Researcher: How does a small protein grip a surface where hydrophobic side chains lie among acidic groups and exposed loop backbone? That is the problem at this site on phenylacetate-CoA oxygenase subunit PaaI from Acidimicrobiales.

The target sequence is: MIELSEAAKAYLLAFADDEHMIGSRHANWIGLGPFLEEDLAFCSIAQDELGHALALYDMFVPTGEIDRFALLREPADYRSCALAELECPTWDLALVRHWLYDSAEALRWSALVGSEVDDLGALATQALRDEAFHAQHAEMFVERVVGDRAARSRIERALAEVLPVASSVWTPPDGEETAVAEGVVTRSSASLAMVWADQIRTQLDGLGLAVDPQLAQGLDELPPASTRHHRINQFDRFHTSLGEVISLDPSAIW

The starting minibinder, of 63 residues, is: SDLLKHQFLRILRQRIELLSNSDSEDSISSKKKSLFGIDDDNDYSKINILIVIVILIIMIFNS

Modeller: All structures and binding effects here are computed, not measured. The binder's first helix runs from target Asp67 past Leu50 to Asn28, its third helix lies against target Ile30, Leu36 and Cys43, and a loop reaches toward target Trp91. Each design is built on and compared with the baseline, the best design so far. Substitutions are always in the binder, and the partners they touch are in the target.

Researcher: What do Leu4Ile and Phe8Leu do in the first helix? Leu4 rests on target Leu50 and Leu54, and Phe8 on Ala46, Gln47 and Leu50.

Modeller: The pair is predicted to be deleterious. Ile4 keeps only Leu50, and Leu8 merely grazes Ile30 and Gln47. Both remain hydrophobic, so shape and reach probably matter here.

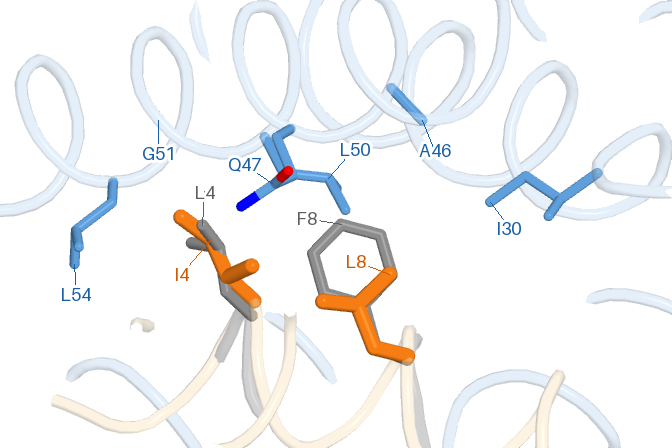
Leu4Ile and Phe8Leu near target Gln47, Leu50 and Leu54, with old side chains gray, new ones orange and target residues blue. Dashes in these pictures mark polar contacts in a single prediction; some don't hold up in repeat predictions, and the text doesn't count them.

Researcher: What about Asp2Glu, Phe8Tyr and Leu35Val? Asp2 hydrogen-bonds through its backbone to the similarly charged Asp67, Phe8 covers the Leu50 patch, and loop residue Leu35 brushes Pro34 and Trp91.

Modeller: Predicted affinity decreases sharply. The binder cannot be placed reliably, so contacts cannot tell us which substitution is responsible.

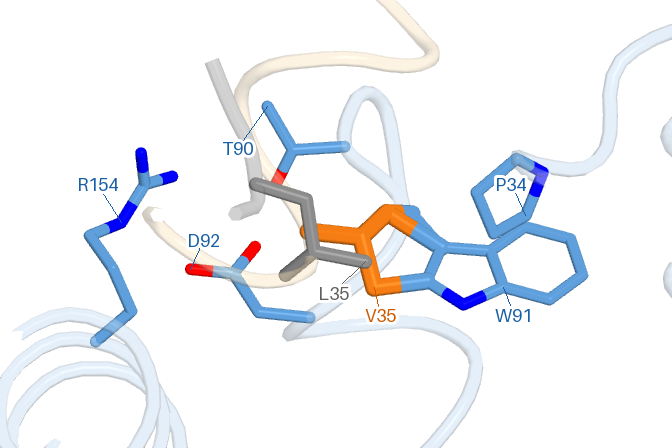
Leu35Val near target Pro34, Trp91 and Asp92.

Researcher: Consider Arg15Asp, Lys32Gln and Ile38Thr. Arg15 hydrogen-bonds to the backbone of target Asn28 and Ile30, Lys32 skims Leu32 through Pro34, and Ile38 has no stable partner.

Modeller: This design scores far below the baseline, with no dependable binding geometry. Aspartate cannot donate hydrogen bonds to backbone carbonyls as arginine can, which may contribute.

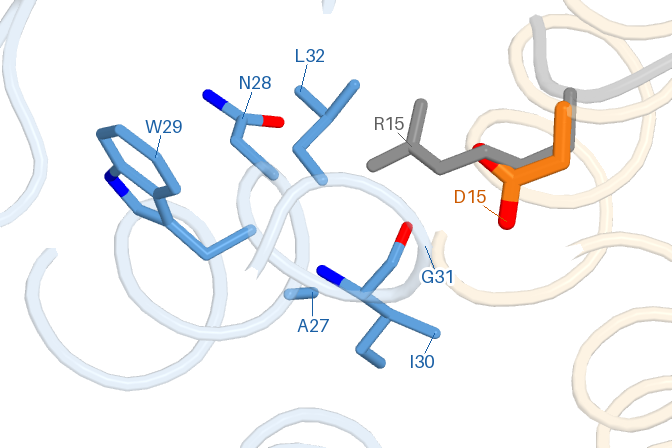
Arg15Asp beside target Asn28, Ile30 and Leu32.

Researcher: And Lys31Arg with Ile55Gly? Lys31, in the second helix, just reaches target Leu32, while Ile55, in the third, sits against Cys43.

Modeller: Together they are predicted to be strongly deleterious. Neither new residue holds a contact. Glycine removes a hydrophobic side chain and tends to destabilize helices, making it the likelier cause.

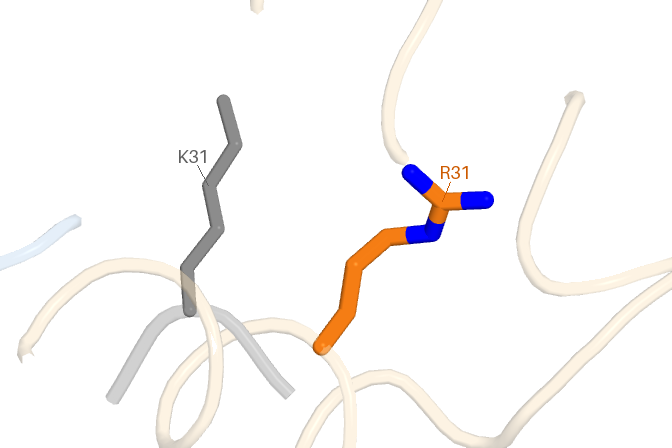
Lys31Arg, with the old binder laid onto the new pose and no target residue near enough to draw.

Researcher: How do Leu3Phe, Arg10Glu and Phe36Tyr fare? Leu3 nestles among target His20, Leu54, Tyr57, Ala70 and Leu71. Arg10 hydrogen-bonds to Asn28 and lies against Glu244, and Phe36 touches Pro34, Trp91, Val145 and Ala151.

Modeller: Predicted affinity decreases. Phe3 stays in the pocket, but Tyr36 trades its partners for target Phe35. Glu10 loses the Asn28 bond and puts negative charge beside Glu244, so repulsion is a plausible contributor.

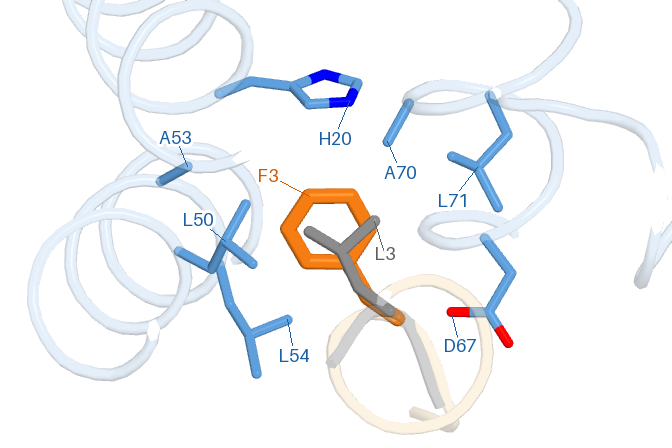
Leu3Phe among target His20, Leu54, Ala70 and Leu71.

Researcher: What happens with Lys33Gly and Leu35Trp in the loop? Lys33 has no lasting contact, and Leu35 only brushes target Pro34, Trp91, Asp92 and Ala151.

Modeller: The pair is predicted to be beneficial, and both enter the baseline. Trp35 presses against those residues plus Phe141, Val145, Arg154 and Ile155, while Gly33 grazes Arg154. Binder Lys31 gains a backbone hydrogen bond with Trp91, which binder Phe36 no longer touches. The large indole probably fills a pocket that leucine cannot, and glycine may help the loop adjust, but their effects are not separated.

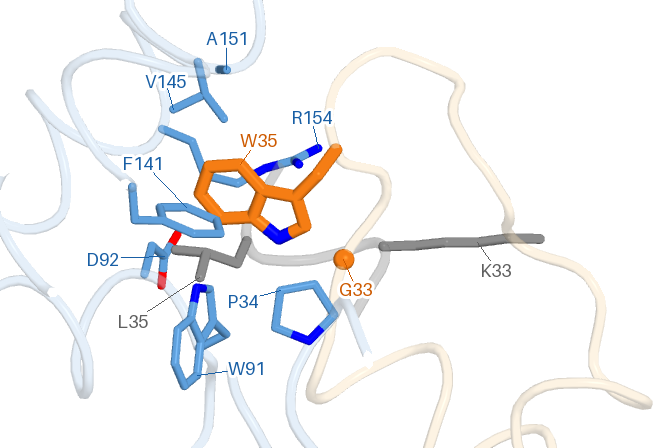
Leu35Trp and Lys33Gly near target Trp91, Phe141 and Arg154, with the old binder laid onto the new pose.

Researcher: Take Asp2Phe, Arg10His and Val52Phe. Asp2 bonds to target Asp67, Arg10 to Asn28, and third-helix Val52 lies on Ile30 and Gly31.

Modeller: That scores below the new baseline. Phe2 finds Ile253 and Trp254, and His10 bonds to Glu244, but the old hydrogen bonds disappear. Phe52 spreads onto Leu36, Leu40 and Cys43, while binder Asn48 and Ile51 lose Leu36. The added bulk may displace its neighbours.

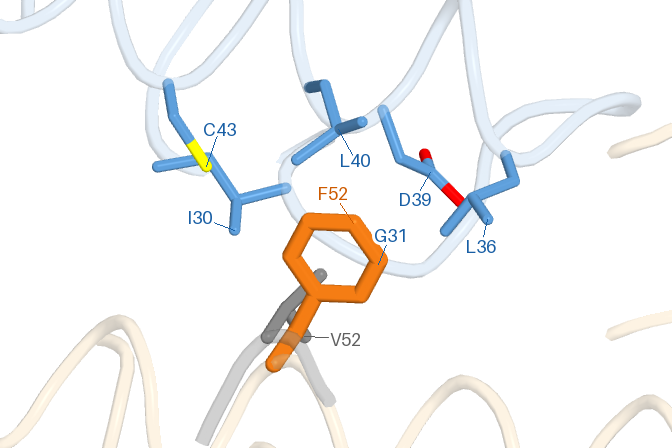
Val52Phe against target Ile30, Leu36, Leu40 and Cys43.

Researcher: What of Leu3Gly and Arg15Gln? Leu3 fills the pocket by target Leu54, and Arg15 bonds to the Asn28 and Ile30 backbone while touching Leu32.

Modeller: There is a large decrease in predicted affinity. Gln15 preserves those bonds, though it leaves Leu32, and Gly3 retains only a backbone bond to Asp67. Removing leucine from the hydrophobic pocket is a likely cost.

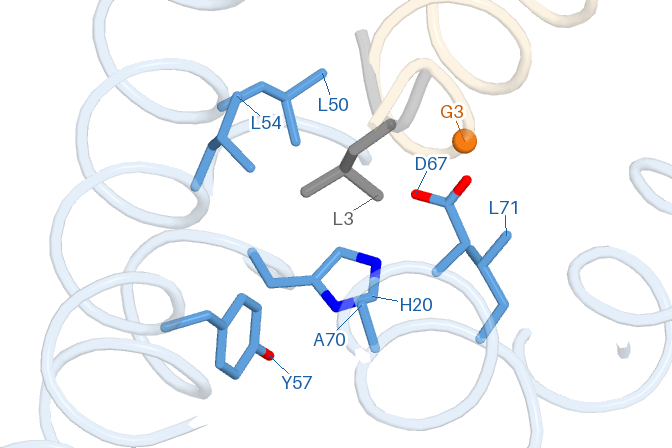
Leu3Gly by target His20, Leu54, Tyr57 and Leu71.

Researcher: Suppose the design carries Lys31Met, Ile38Arg and Leu56Ala. Lys31 now lies on target Trp29 and bonds to Trp91, Ile38 lacks a regular partner, and Leu56 meets Ile30.

Modeller: It is predicted to be deleterious. Met31 keeps its contacts and adds Leu32, and Arg38 reaches Phe35, but Ala56 loses Ile30. The gains apparently fail to offset thinner packing there and around binder Leu3 and Leu4.

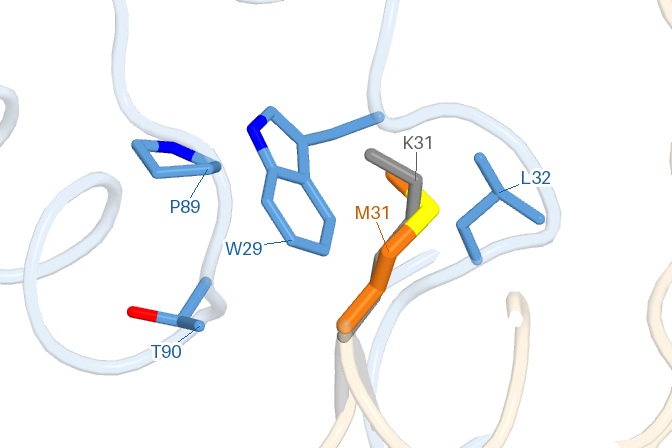
Lys31Met near target Trp29 and Leu32.

Researcher: And Lys31Gln with Leu56Val, starting from those same contacts with Trp29, Trp91 and Ile30?

Modeller: This also scores below the baseline. Gln31 only skims Leu32, Val56 hardly reaches Ile30, and binder Ile55 loses Cys43. Both designs that shorten Leu56 suggest its length is useful, although neither changes it alone.

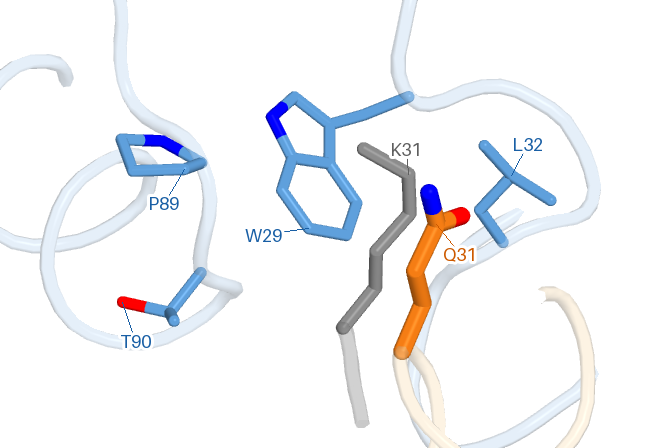
Lys31Gln near target Trp29 and Leu32.

Researcher: How about Leu3Val, Gln7Arg and Ile49Leu? Leu3 occupies the Leu54 pocket, Gln7 touches target Leu50 and bonds to the Leu242 backbone, and Ile49 grazes Gly31.

Modeller: Predicted affinity decreases greatly. Val3 reaches only Leu54 and Asp67, Arg7 switches its hydrogen bond to Ser24, and Leu49 still grazes Gly31. Binder Arg10 gains a salt bridge with Glu244 but loses Asn28. An underfilled pocket and rearranged polar contacts could both contribute.

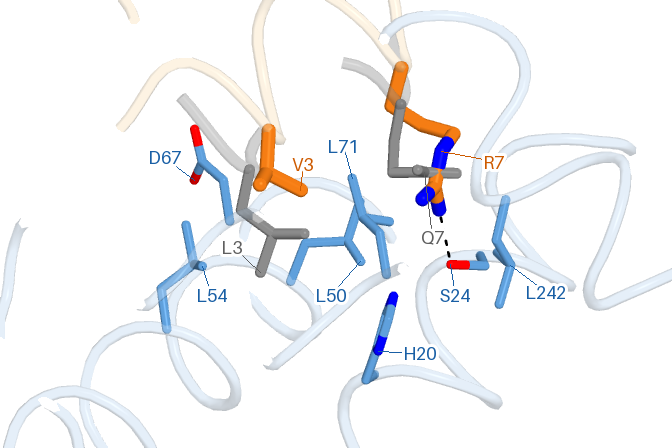
Leu3Val and Gln7Arg among target Ser24, Leu50, Leu54 and Leu242.

Researcher: What does Leu4Ile do alongside Arg15Lys? Leu4 covers target Leu50, Gly51 and Leu54, and Arg15 holds the Asn28 and Ile30 backbone.

Modeller: The combination is predicted to be strongly deleterious. Ile4 again keeps only Leu50, Lys15 bonds only to Ile30, and binder Phe8 and Lys31 lose contacts too. Isoleucine branches close to the backbone and may fit this helical position poorly, but its effect is not isolated.

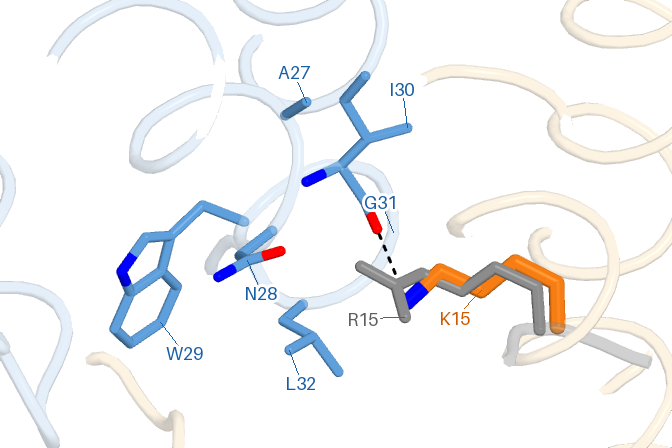
Arg15Lys beside target Asn28, Ile30 and Leu32.

Researcher: Consider Asp2Tyr, His6Tyr and Lys31Tyr. Asp2 bonds to target Asp67, His6 touches Asp67, Leu71, Val245, Ile246 and Trp254, and Lys31 engages Trp29 and Trp91.

Modeller: The set is predicted to be neutral, so the baseline stays. Tyr2 keeps the backbone bond, and Tyr6 exchanges Trp254 for a hydrogen bond to Asp249. Tyr31 lies on Trp29 and Leu32 without the Trp91 bond. Gains and losses may cancel.

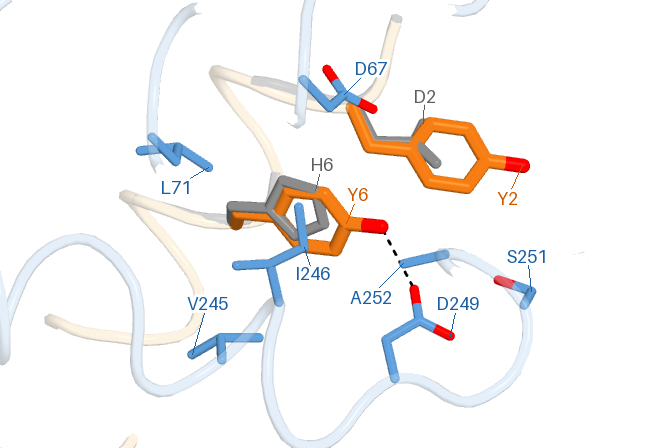
His6Tyr and Asp2Tyr near target Asp67, Ile246 and Asp249.

Researcher: What follows from Lys32Tyr, Val52Asn and Met59Asn? Lys32 lies along target Leu32 through Pro34, bonding to Gly33. Val52 touches Ile30 and Gly31, and Met59 touches Cys43 and Gln47.

Modeller: The design scores far below the baseline and has no trustworthy placement. Polar amides on the third helix's hydrophobic face are probably costly to bury, though no contacts confirm that.

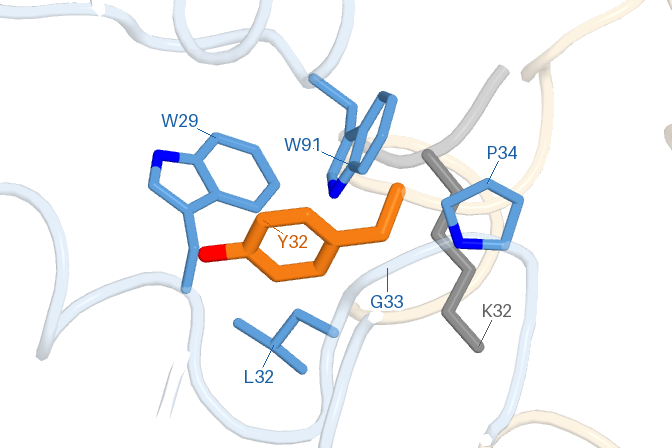
Lys32Tyr near target Leu32, Gly33 and Pro34.

Researcher: And Gln7Leu, Phe8Arg and Arg15Phe? Gln7 and Arg15 bond to target backbone at Leu242, Asn28 and Ile30, while Phe8 covers Ala46, Gln47 and Leu50.

Modeller: Predicted affinity decreases steeply, and the binder's position is unresolved. Chemistry suggests why: hydrogen-bond donors vanish from positions 7 and 15, and a charge replaces a ring facing a largely nonpolar patch.

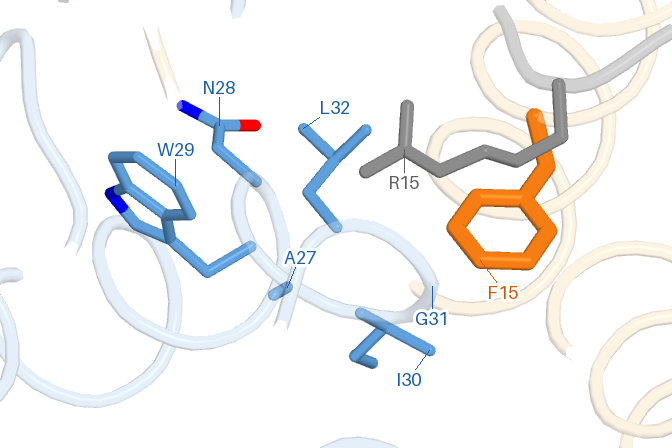
Arg15Phe beside target Asn28, Ile30 and Leu32.

Researcher: What about Arg15Lys with Asn48Lys and Ile49Met? Arg15 bonds to Asn28 and Ile30, Asn48 rests on target Leu36, and Ile49 brushes Gly31.

Modeller: It scores about level with the baseline and is not carried forward. Lys15 keeps both backbone partners this time. Lys48 adds a salt bridge with Asp39 and a bond to Gly33, and Met49 settles on Gly31, while binder Leu3 loses His20. Lysine at 15 may be tolerable, or its cost may be masked by these gains.

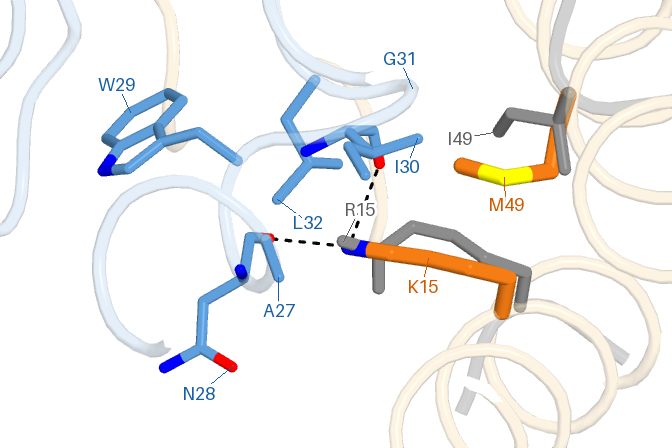
Arg15Lys and Ile49Met near target Asn28, Ile30 and Gly31.

Researcher: How do His6Tyr, Lys32Arg and Phe36Pro fare? His6 sits between target Leu71 and Ile246, Lys32 bonds to Gly33, and Phe36 now only skims Arg144 and Asp148.

Modeller: Predicted affinity increases, and all three join the baseline. Tyr6 again bonds to Asp249. Arg32 lies on Gly33 and Pro34 without the hydrogen bond, Pro36 fits against Val145, Asp148 and Ala151, and binder Ile38 gains Pro34. Proline may steady the loop beside binder Trp35. Since Tyr6 also appears in a neutral design, its bond cannot simply take the credit.

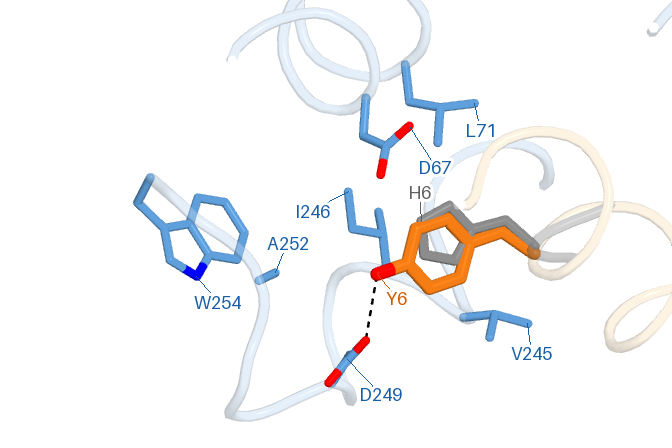
His6Tyr among target Leu71, Val245, Ile246 and Asp249.

Researcher: What do Leu18Val and Pro36Ile do? Leu18, in the first helix, lightly touches target Leu32, and Pro36 meets Val145, Asp148 and Ala151.

Modeller: They are predicted to be deleterious. Val18 has no persistent contact, and Ile36 keeps only Asp148. This fits the idea that proline's compact, constrained ring suits the loop, although Val18 may share the cost.

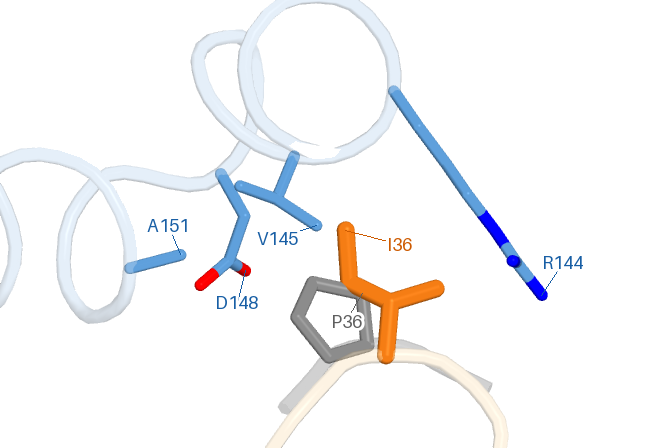
Pro36Ile near target Val145, Asp148 and Ala151.

Researcher: Which design is best overall?

Modeller: The one carrying His6Tyr, Lys32Arg, Lys33Gly, Leu35Trp and Phe36Pro. It scores far above the start, and its interface is predicted with confidence.

Its sequence is: SDLLKYQFLRILRQRIELLSNSDSEDSISSKRGSWPGIDDDNDYSKINILIVIVILIIMIFNS

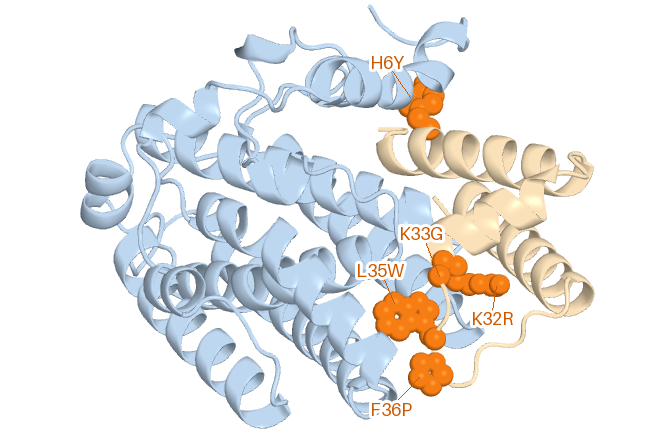
The whole final complex, with the target pale blue, the binder pale orange and side chains that differ from the start as orange spheres.

Researcher: What does this target want from a binder?

Modeller: Because the substitutions come in groups, preferences at single positions are inferences. On the binder's first helix, the predictions favor leucines at 3 and 4 and phenylalanine at 8, covering the hydrophobic surface around target Leu50 and Leu54. Beside them they favor hydrogen-bond donors: Gln7 for the Leu242 backbone, Arg10 for Asn28, Arg15 for the Asn28 and Ile30 backbone, and possibly Tyr6 for Asp249.

In the binder's loop, they favor tryptophan at 35, filling the pocket lined by target Trp91 and Phe141, with glycine at 33 and proline at 36. On the third helix, they favor nonpolar Val52, Ile55, Leu56 and Met59 across target Ile30 and Cys43. They disfavor shrinking these hydrophobic anchors or making them polar, branching near the backbone at 3 or 4, and acids at 10 or 15. Extra contacts seem to offer little when they displace existing ones.